The site on this Sutterellaceae transcriptional regulator mixes greasy and polar chemistry. The target's Phe6, Val10, Leu18, Ala50 and Leu52 offer nonpolar surface, while Gln9, Arg12, Lys17 and Glu20 carry polar groups that are costly to bury unpaired. Our antibody Fv has to accommodate both. All structures and binding effects here are model predictions, so experiments might show something different.

Target sequence: MTLDQFLKQVGRGSAKKLAEAVGVPTSNVSMWRSGKQRPPADKCKLIEQATLGAVTRKELRPDIFD

Starting Fv: VH: EVQLVESGGGLVQPGGSLRLSCAASGFTDDNYYMHWVRQAPGKGLEWVGAIDTGNGDTNYADSVKGRFTISADTSKNTAYLQMNSLRAEDTAVYYCARGGSKIIPYVPFYWGQGTLVTVSS VL: DIQMTQSPSSLSASVGDRVTITCRASQVIDNELAWYQQKPGKAPKLLIYARAILFSGVPSRFSGSGSGTDFTLTISSLQPEDFATYYCQQAYSLPLTFGQGTKVEIK

This is the structural model for those sequences.
Amino acid sequence: MTLDQFLKQVGRGSAKKLAEAVGVPTSNVSMWRSGKQRPPADKCKLIEQATLGAVTRKELRPDIFD
Amino acid sequence: EVQLVESGGGLVQPGGSLRLSCAASGFTDDNYYMHWVRQAPGKGLEWVGAIDTGNGDTNYADSVKGRFTISADTSKNTAYLQMNSLRAEDTAVYYCARGGSKIIPYVPFYWGQGTLVTVSS
Amino acid sequence: DIQMTQSPSSLSASVGDRVTITCRASQVIDNELAWYQQKPGKAPKLLIYARAILFSGVPSRFSGSGSGTDFTLTISSLQPEDFATYYCQQAYSLPLTFGQGTKVEIK
């Protein structure tokens, strides 16, 4: 599933909690959700871990991960 | 492979004490919620309490507040449930159950096999 | 505390049947609902969290729906390994609370 779909589904405070888990400002998560920026490769692995595999590194950066 | 193993259950008289342990292995992080959930024979699931291993905060069900204490030793990947002033109604299988991530703090994702506590004269 | 009420308490079904279990919260819990499967002598196993997100390794025949106070677990085609007791759990606030369980038995 997409990052935006996951965060909407989890609901309240999920973007802030993800930002804390990944070690970035919440604004970075907002940019990743909207597609204005793509997450770096090392953050893709952390996002995959924090979402328990629901949002994969391949889905986040198919240009980097097979 | 992730695993949770409870130990320390047994037979104890009313008013007695017992300490349960929950050893975790296969996890890559040390900042999570550890929950204790119990199930009386033939009954449903009852949340007992939890610890946030990141800051040490604990929360308890009203039925056990003041009698039970949850702690954790992250260097051993182990959580504990100290049970004092035990009553017959505390008789249950006790599960430890770990949250998956702080994004979803109140969902126990991974469960141990349980340990039986019997409180009887 | 938020009370969770499951329906039915038990049901009998055949392999291949579509099974529906409902769960009602005593107050609005948004999407913060989980479903568990428990077999006799075993620990509960998470199926679904956040109302509709399948946990890793859970077969796609399991699905969750609903919102607010009323939630549904659906098994689209019951398999022999699906005979178990199912619990809902609200994840909105402490204390965590579970439904009383729904036993799914072979017909």

Numbering runs sequentially along each chain. The starting Fv, our first baseline, engages the target mainly through heavy CDR-H3 and light CDR-L2.

## Mutant 1

Light Glu32Met with light Ile53Val is predicted to leave binding about the same. Light Glu32's salt bridge to target Arg12 disappears, as does light Tyr92's packing there. The shorter light Val53 keeps target Gln9 but loses Met1 and Phe6. These contacts seem dispensable at this stage, and the baseline stays.

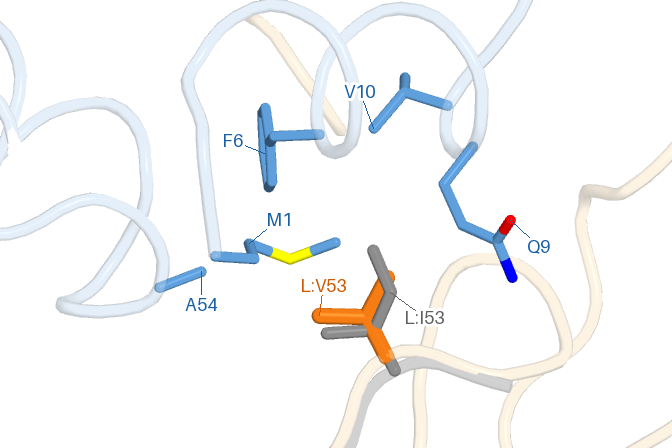
Light Ile53Val near target Met1, Phe6 and Gln9, with the old side chain gray, the new one orange and target residues blue. Only one of the repeated predictions is pictured each time, with dashes for its possible hydrogen bonds; the discussion ignores those that don't recur across predictions.

## Mutant 2

Heavy Ile103Gln and light Tyr92Thr together are predicted to impair binding, and the complex cannot be modelled reliably. Heavy Ile103 lies against target Lys17, Leu18 and Ala50 in the baseline, and light Tyr92 against Arg12. An amide may suit the largely nonpolar Leu18 region poorly, though either substitution could be responsible.

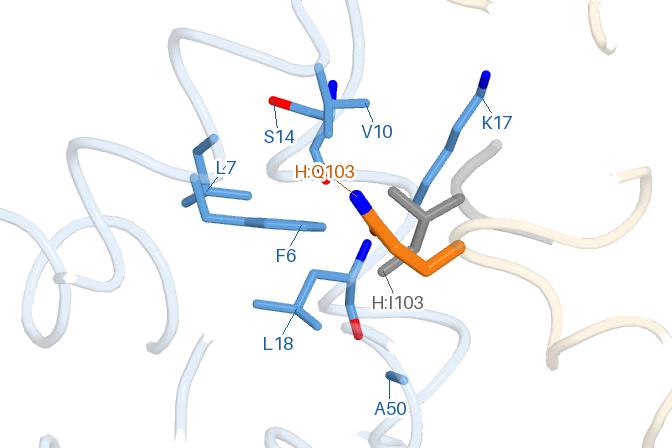
Heavy Ile103Gln beside target Lys17, Leu18 and Ala50.

## Mutant 3

With heavy Tyr110Asp and light Tyr49Phe, predicted binding hardly changes. Heavy Tyr110 only grazes target Leu52, so the aspartate has little to lose. Light Phe49, in the framework, keeps target Phe6 and adds Leu52, while neighbors lose Val10 and Arg12. The ring seems sufficient here, but neither substitution is kept.

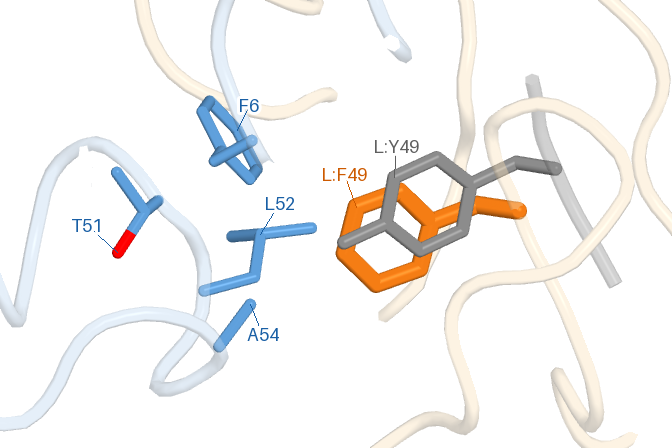
Light Tyr49Phe near target Phe6 and Leu52.

## Mutant 4

Combining heavy Gly100Ile with light Tyr92Glu is predicted to impair binding, leaving the docking uncertain. Heavy Gly100 sits at the edge of target Leu52, where a branched side chain might crowd the loop. Light Glu92 could in principle pair with target Arg12, but no dependable structure supports that.

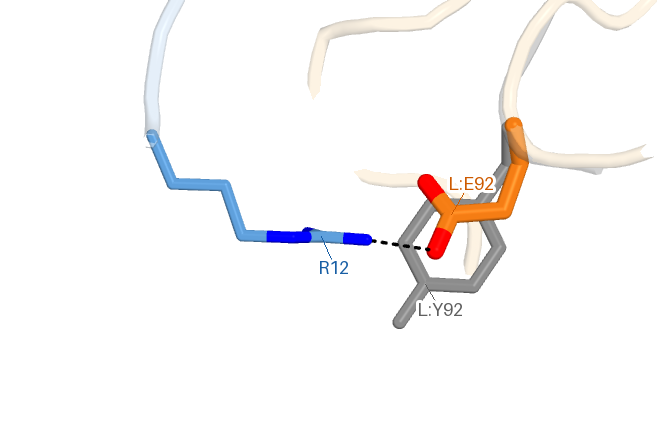
Light Tyr92Glu beside target Arg12.

## Mutant 5

Heavy Ile104Leu plus heavy Phe109Tyr is predicted to improve binding. Heavy Leu104 trades target Val10 for Thr51 and Leu52, while heavy Tyr109 keeps a ring on Leu52. Light Tyr49 also reaches target Leu52, heavy Ile103 gains Phe6, and heavy Lys102 gains Glu20. Fuller packing around Leu52 may explain the gain, and both substitutions enter the baseline.

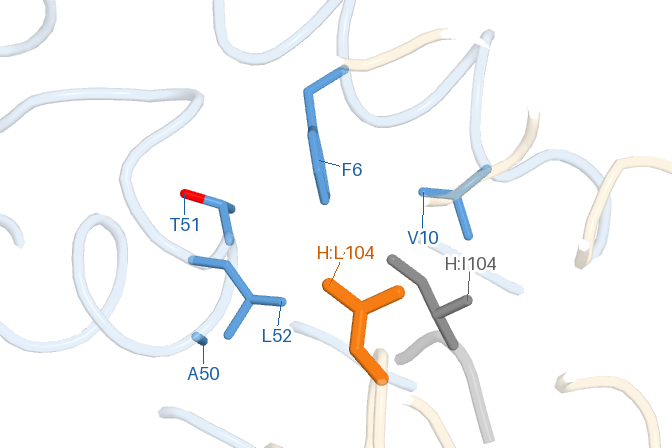
Heavy Ile104Leu among target Val10, Thr51 and Leu52.

## Mutant 6

Heavy Lys102Leu and light Ile53Asp are predicted to impair binding severely, with no trustworthy complex emerging. One removes a positive charge beside target Glu20; the other puts a carboxylate where isoleucine covers target Met1, Phe6 and Gln9. Burying that charge could cost much more than the earlier trim to valine.

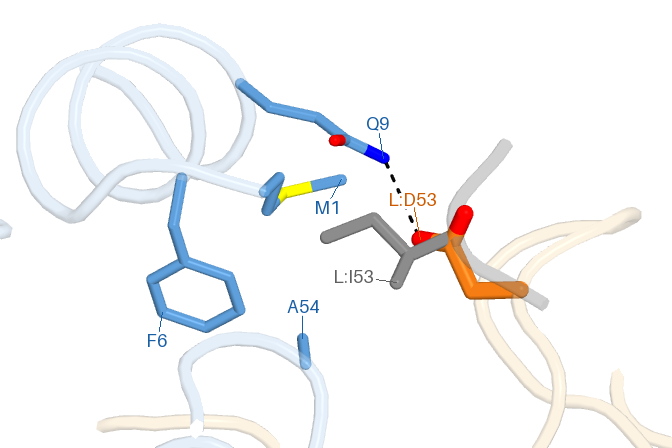
Light Ile53Asp near target Met1, Phe6 and Gln9.

## Mutant 7

For light Arg51Ala with light Phe55Tyr, the prediction is a large improvement in binding. Light Ala51 gives up arginine's hydrogen bond to target Gln9, and light Tyr55 rests on Leu52 as phenylalanine did. The contacts do not explain the gain, though shedding a long, charged side chain might help. Both substitutions are carried forward.

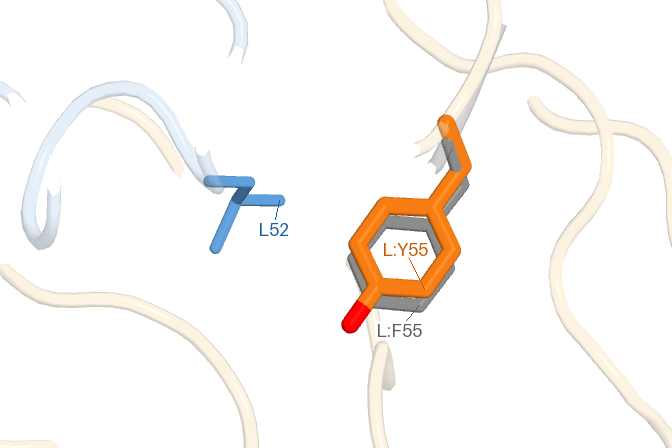
Light Phe55Tyr against target Leu52.

## Mutant 8

Heavy Ser101His together with heavy Leu104Tyr is predicted to impair binding sharply. Heavy His101 presses on target Ala50, which serine only brushes. Heavy Tyr104 keeps target Leu52 and reaches Phe6 and Val10 but loses Thr51, while heavy Ile103 loses Ser14. The bulkier rings may disturb how CDR-H3 seats.

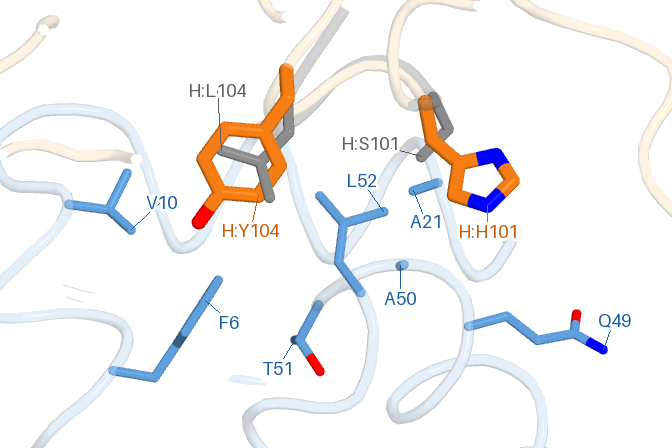
Heavy Leu104Tyr and Ser101His near target Phe6, Val10, Ala50 and Leu52.

## Mutant 9

Pairing heavy Ile103Leu with heavy Tyr109Gln is predicted to impair binding. Heavy Leu103 keeps isoleucine's partners, target Phe6, Ser14, Lys17, Leu18 and Ala50, and light Tyr49 picks up Phe6. Heavy Gln109 still meets target Leu52, but a flexible amide probably covers it less well than a ring.

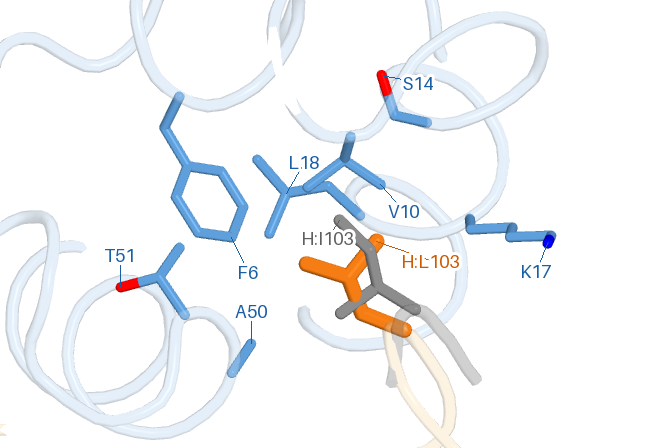
Heavy Ile103Leu among target Phe6, Ser14, Lys17, Leu18 and Ala50.

## Mutant 10

Heavy Lys102Arg with heavy Ile103Leu has little predicted effect on binding, so the baseline stands. Arginine, like lysine, skims target Lys17, Glu20 and Ala21, and heavy Leu103 again keeps its partners. This tolerance points to heavy Tyr109Gln as the likelier problem in the previous mutant.

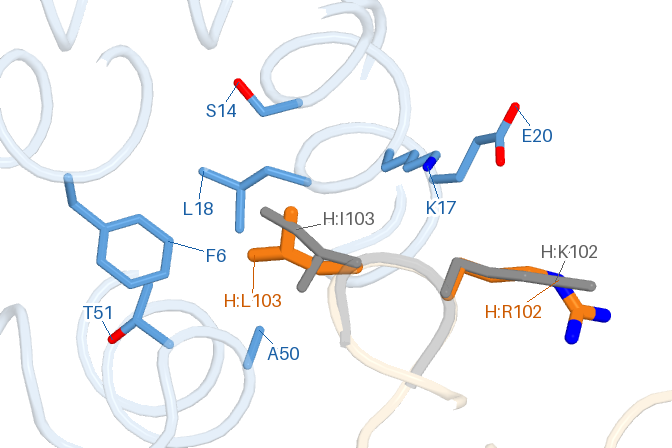
Heavy Ile103Leu and Lys102Arg near target Lys17, Leu18 and Glu20.

## Mutant 11

Heavy Asp29Pro and light Tyr49Leu are predicted to impair binding greatly. In this baseline, heavy Asp29 in CDR-H1 hydrogen-bonds to target Gln49, while light Tyr49 packs on Leu52 and bonds to the Thr51 backbone. Neither replacement holds a stable contact, and a new bond from heavy Ser101 to the target Ala50 backbone apparently cannot compensate.

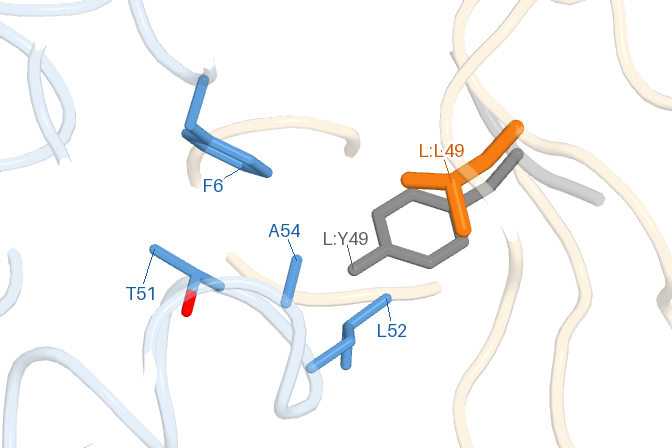
Light Tyr49Leu near target Thr51 and Leu52.

## Mutant 12

Predicted binding holds roughly steady with light Asn31Ser and light Ala52Leu. Light Ser31 loses asparagine's hydrogen bond to the target Gln9 backbone. Meanwhile light Leu52 packs against target Gln9, and light Tyr49 gains a bond to the target Leu52 backbone. Gains and losses may cancel, and the baseline is unchanged.

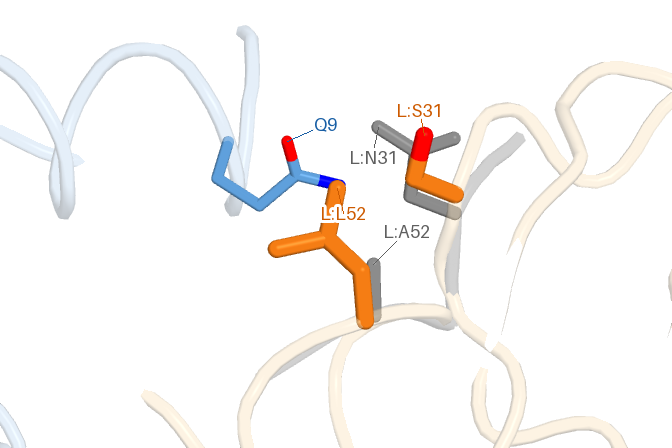
Light Asn31Ser and Ala52Leu beside target Gln9.

## Mutant 13

Light Ala51Pro with the reversion light Tyr55Phe is predicted to impair binding markedly. The contacts offer no explanation: light Pro51 still grazes target Gln9, and light Phe55 still covers Leu52. Proline may strain CDR-L2, the tyrosine hydroxyl may matter, or both.

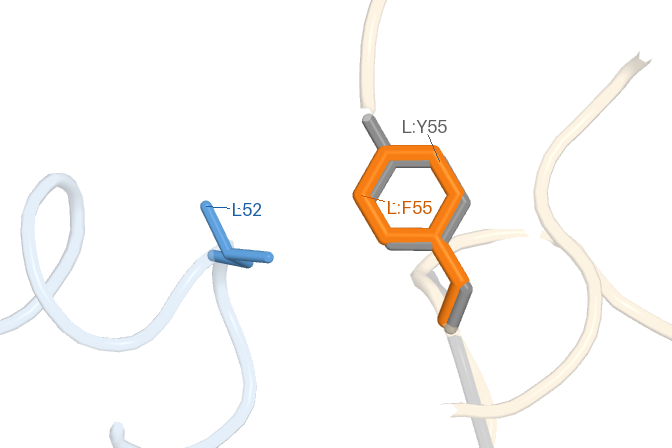
Light Tyr55Phe against target Leu52.

## Mutant 14

Heavy Ile103Leu, now with light Glu32Asp, is predicted to improve binding. Heavy Leu103 retains its partners, and light Tyr49 again gains target Phe6. Light Asp32, in CDR-L1, just reaches target Val10, whereas glutamate had no lasting contact in this baseline. Leucine brought no gain in its earlier pairings, so the aspartate or the combination may matter. Both join the baseline.

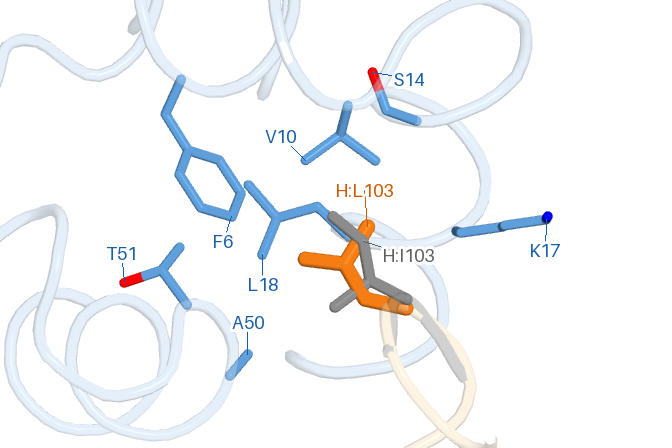
Heavy Ile103Leu surrounded by target Phe6, Ser14, Lys17, Leu18 and Ala50.

## Mutant 15

Heavy Leu103Gly plus light Tyr49Pro is predicted to impair binding drastically, and the model cannot place the Fv with confidence. Glycine removes the side chain lodged among target Phe6, Leu18 and Ala50. Proline removes the ring on target Phe6 and Leu52, along with its bond to the Thr51 backbone. Either loss could plausibly undo the interface.

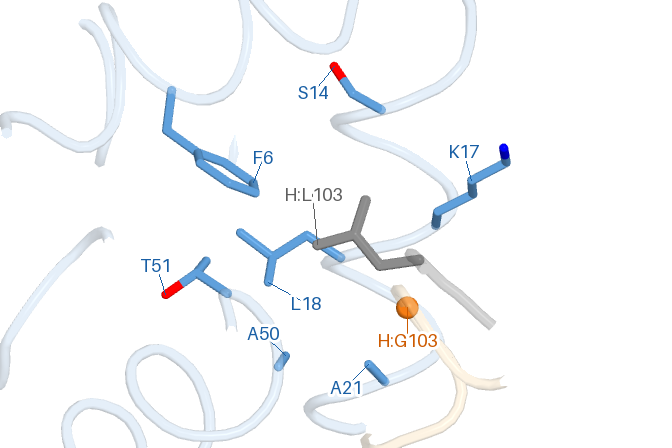
Heavy Leu103Gly near target Phe6, Leu18 and Ala50.

## What the target wants

The best design is mutant 14, carrying heavy Ile103Leu, Ile104Leu and Phe109Tyr with light Glu32Asp, Arg51Ala and Phe55Tyr. It is predicted to bind far better than the start, with a confidently modelled interface.

Final Fv: VH: EVQLVESGGGLVQPGGSLRLSCAASGFTDDNYYMHWVRQAPGKGLEWVGAIDTGNGDTNYADSVKGRFTISADTSKNTAYLQMNSLRAEDTAVYYCARGGSKLLPYVPYYWGQGTLVTVSS VL: DIQMTQSPSSLSASVGDRVTITCRASQVIDNDLAWYQQKPGKAPKLLIYAAAILYSGVPSRFSGSGSGTDFTLTISSLQPEDFATYYCQQAYSLPLTFGQGTKVEIK

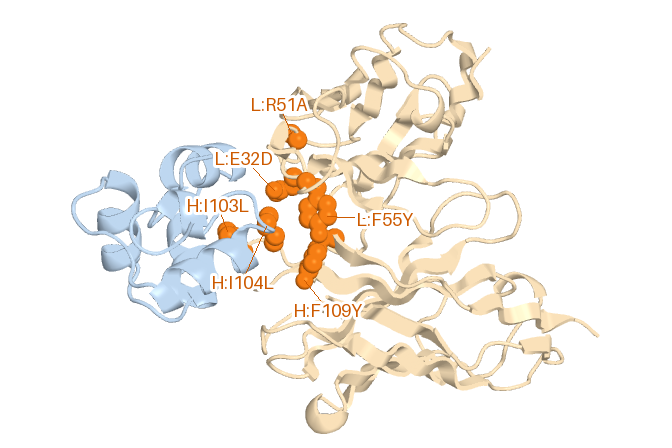
The final complex, with the target pale blue, the binder pale orange and side chains that differ from the start as orange spheres.

The predictions favor leucine or isoleucine at heavy 103, nestled among target Phe6, Ser14, Lys17, Leu18 and Ala50. They favor enclosing target Leu52 with heavy Leu104 and the rings of heavy Tyr109, light Tyr49 and light Tyr55, while light Ile53 covers target Met1 and Phe6. At the rim, heavy 102 takes lysine or arginine near target Glu20, and light 51 does well as alanine. Hydrogen bonds run from heavy Thr28 to target Gln49, from light Asn31 and Ala50 to Gln9, and from light Tyr49 to the Thr51 backbone. The Arg12 salt bridge appears unnecessary.

Because substitutions came in pairs, the cautions are inferences. The predictions argue against glutamine or glycine at heavy 103, negative charge at light 53, added bulk at heavy 100, 101 and 104, proline at light 51, and losing the ring at light 49 or heavy 109.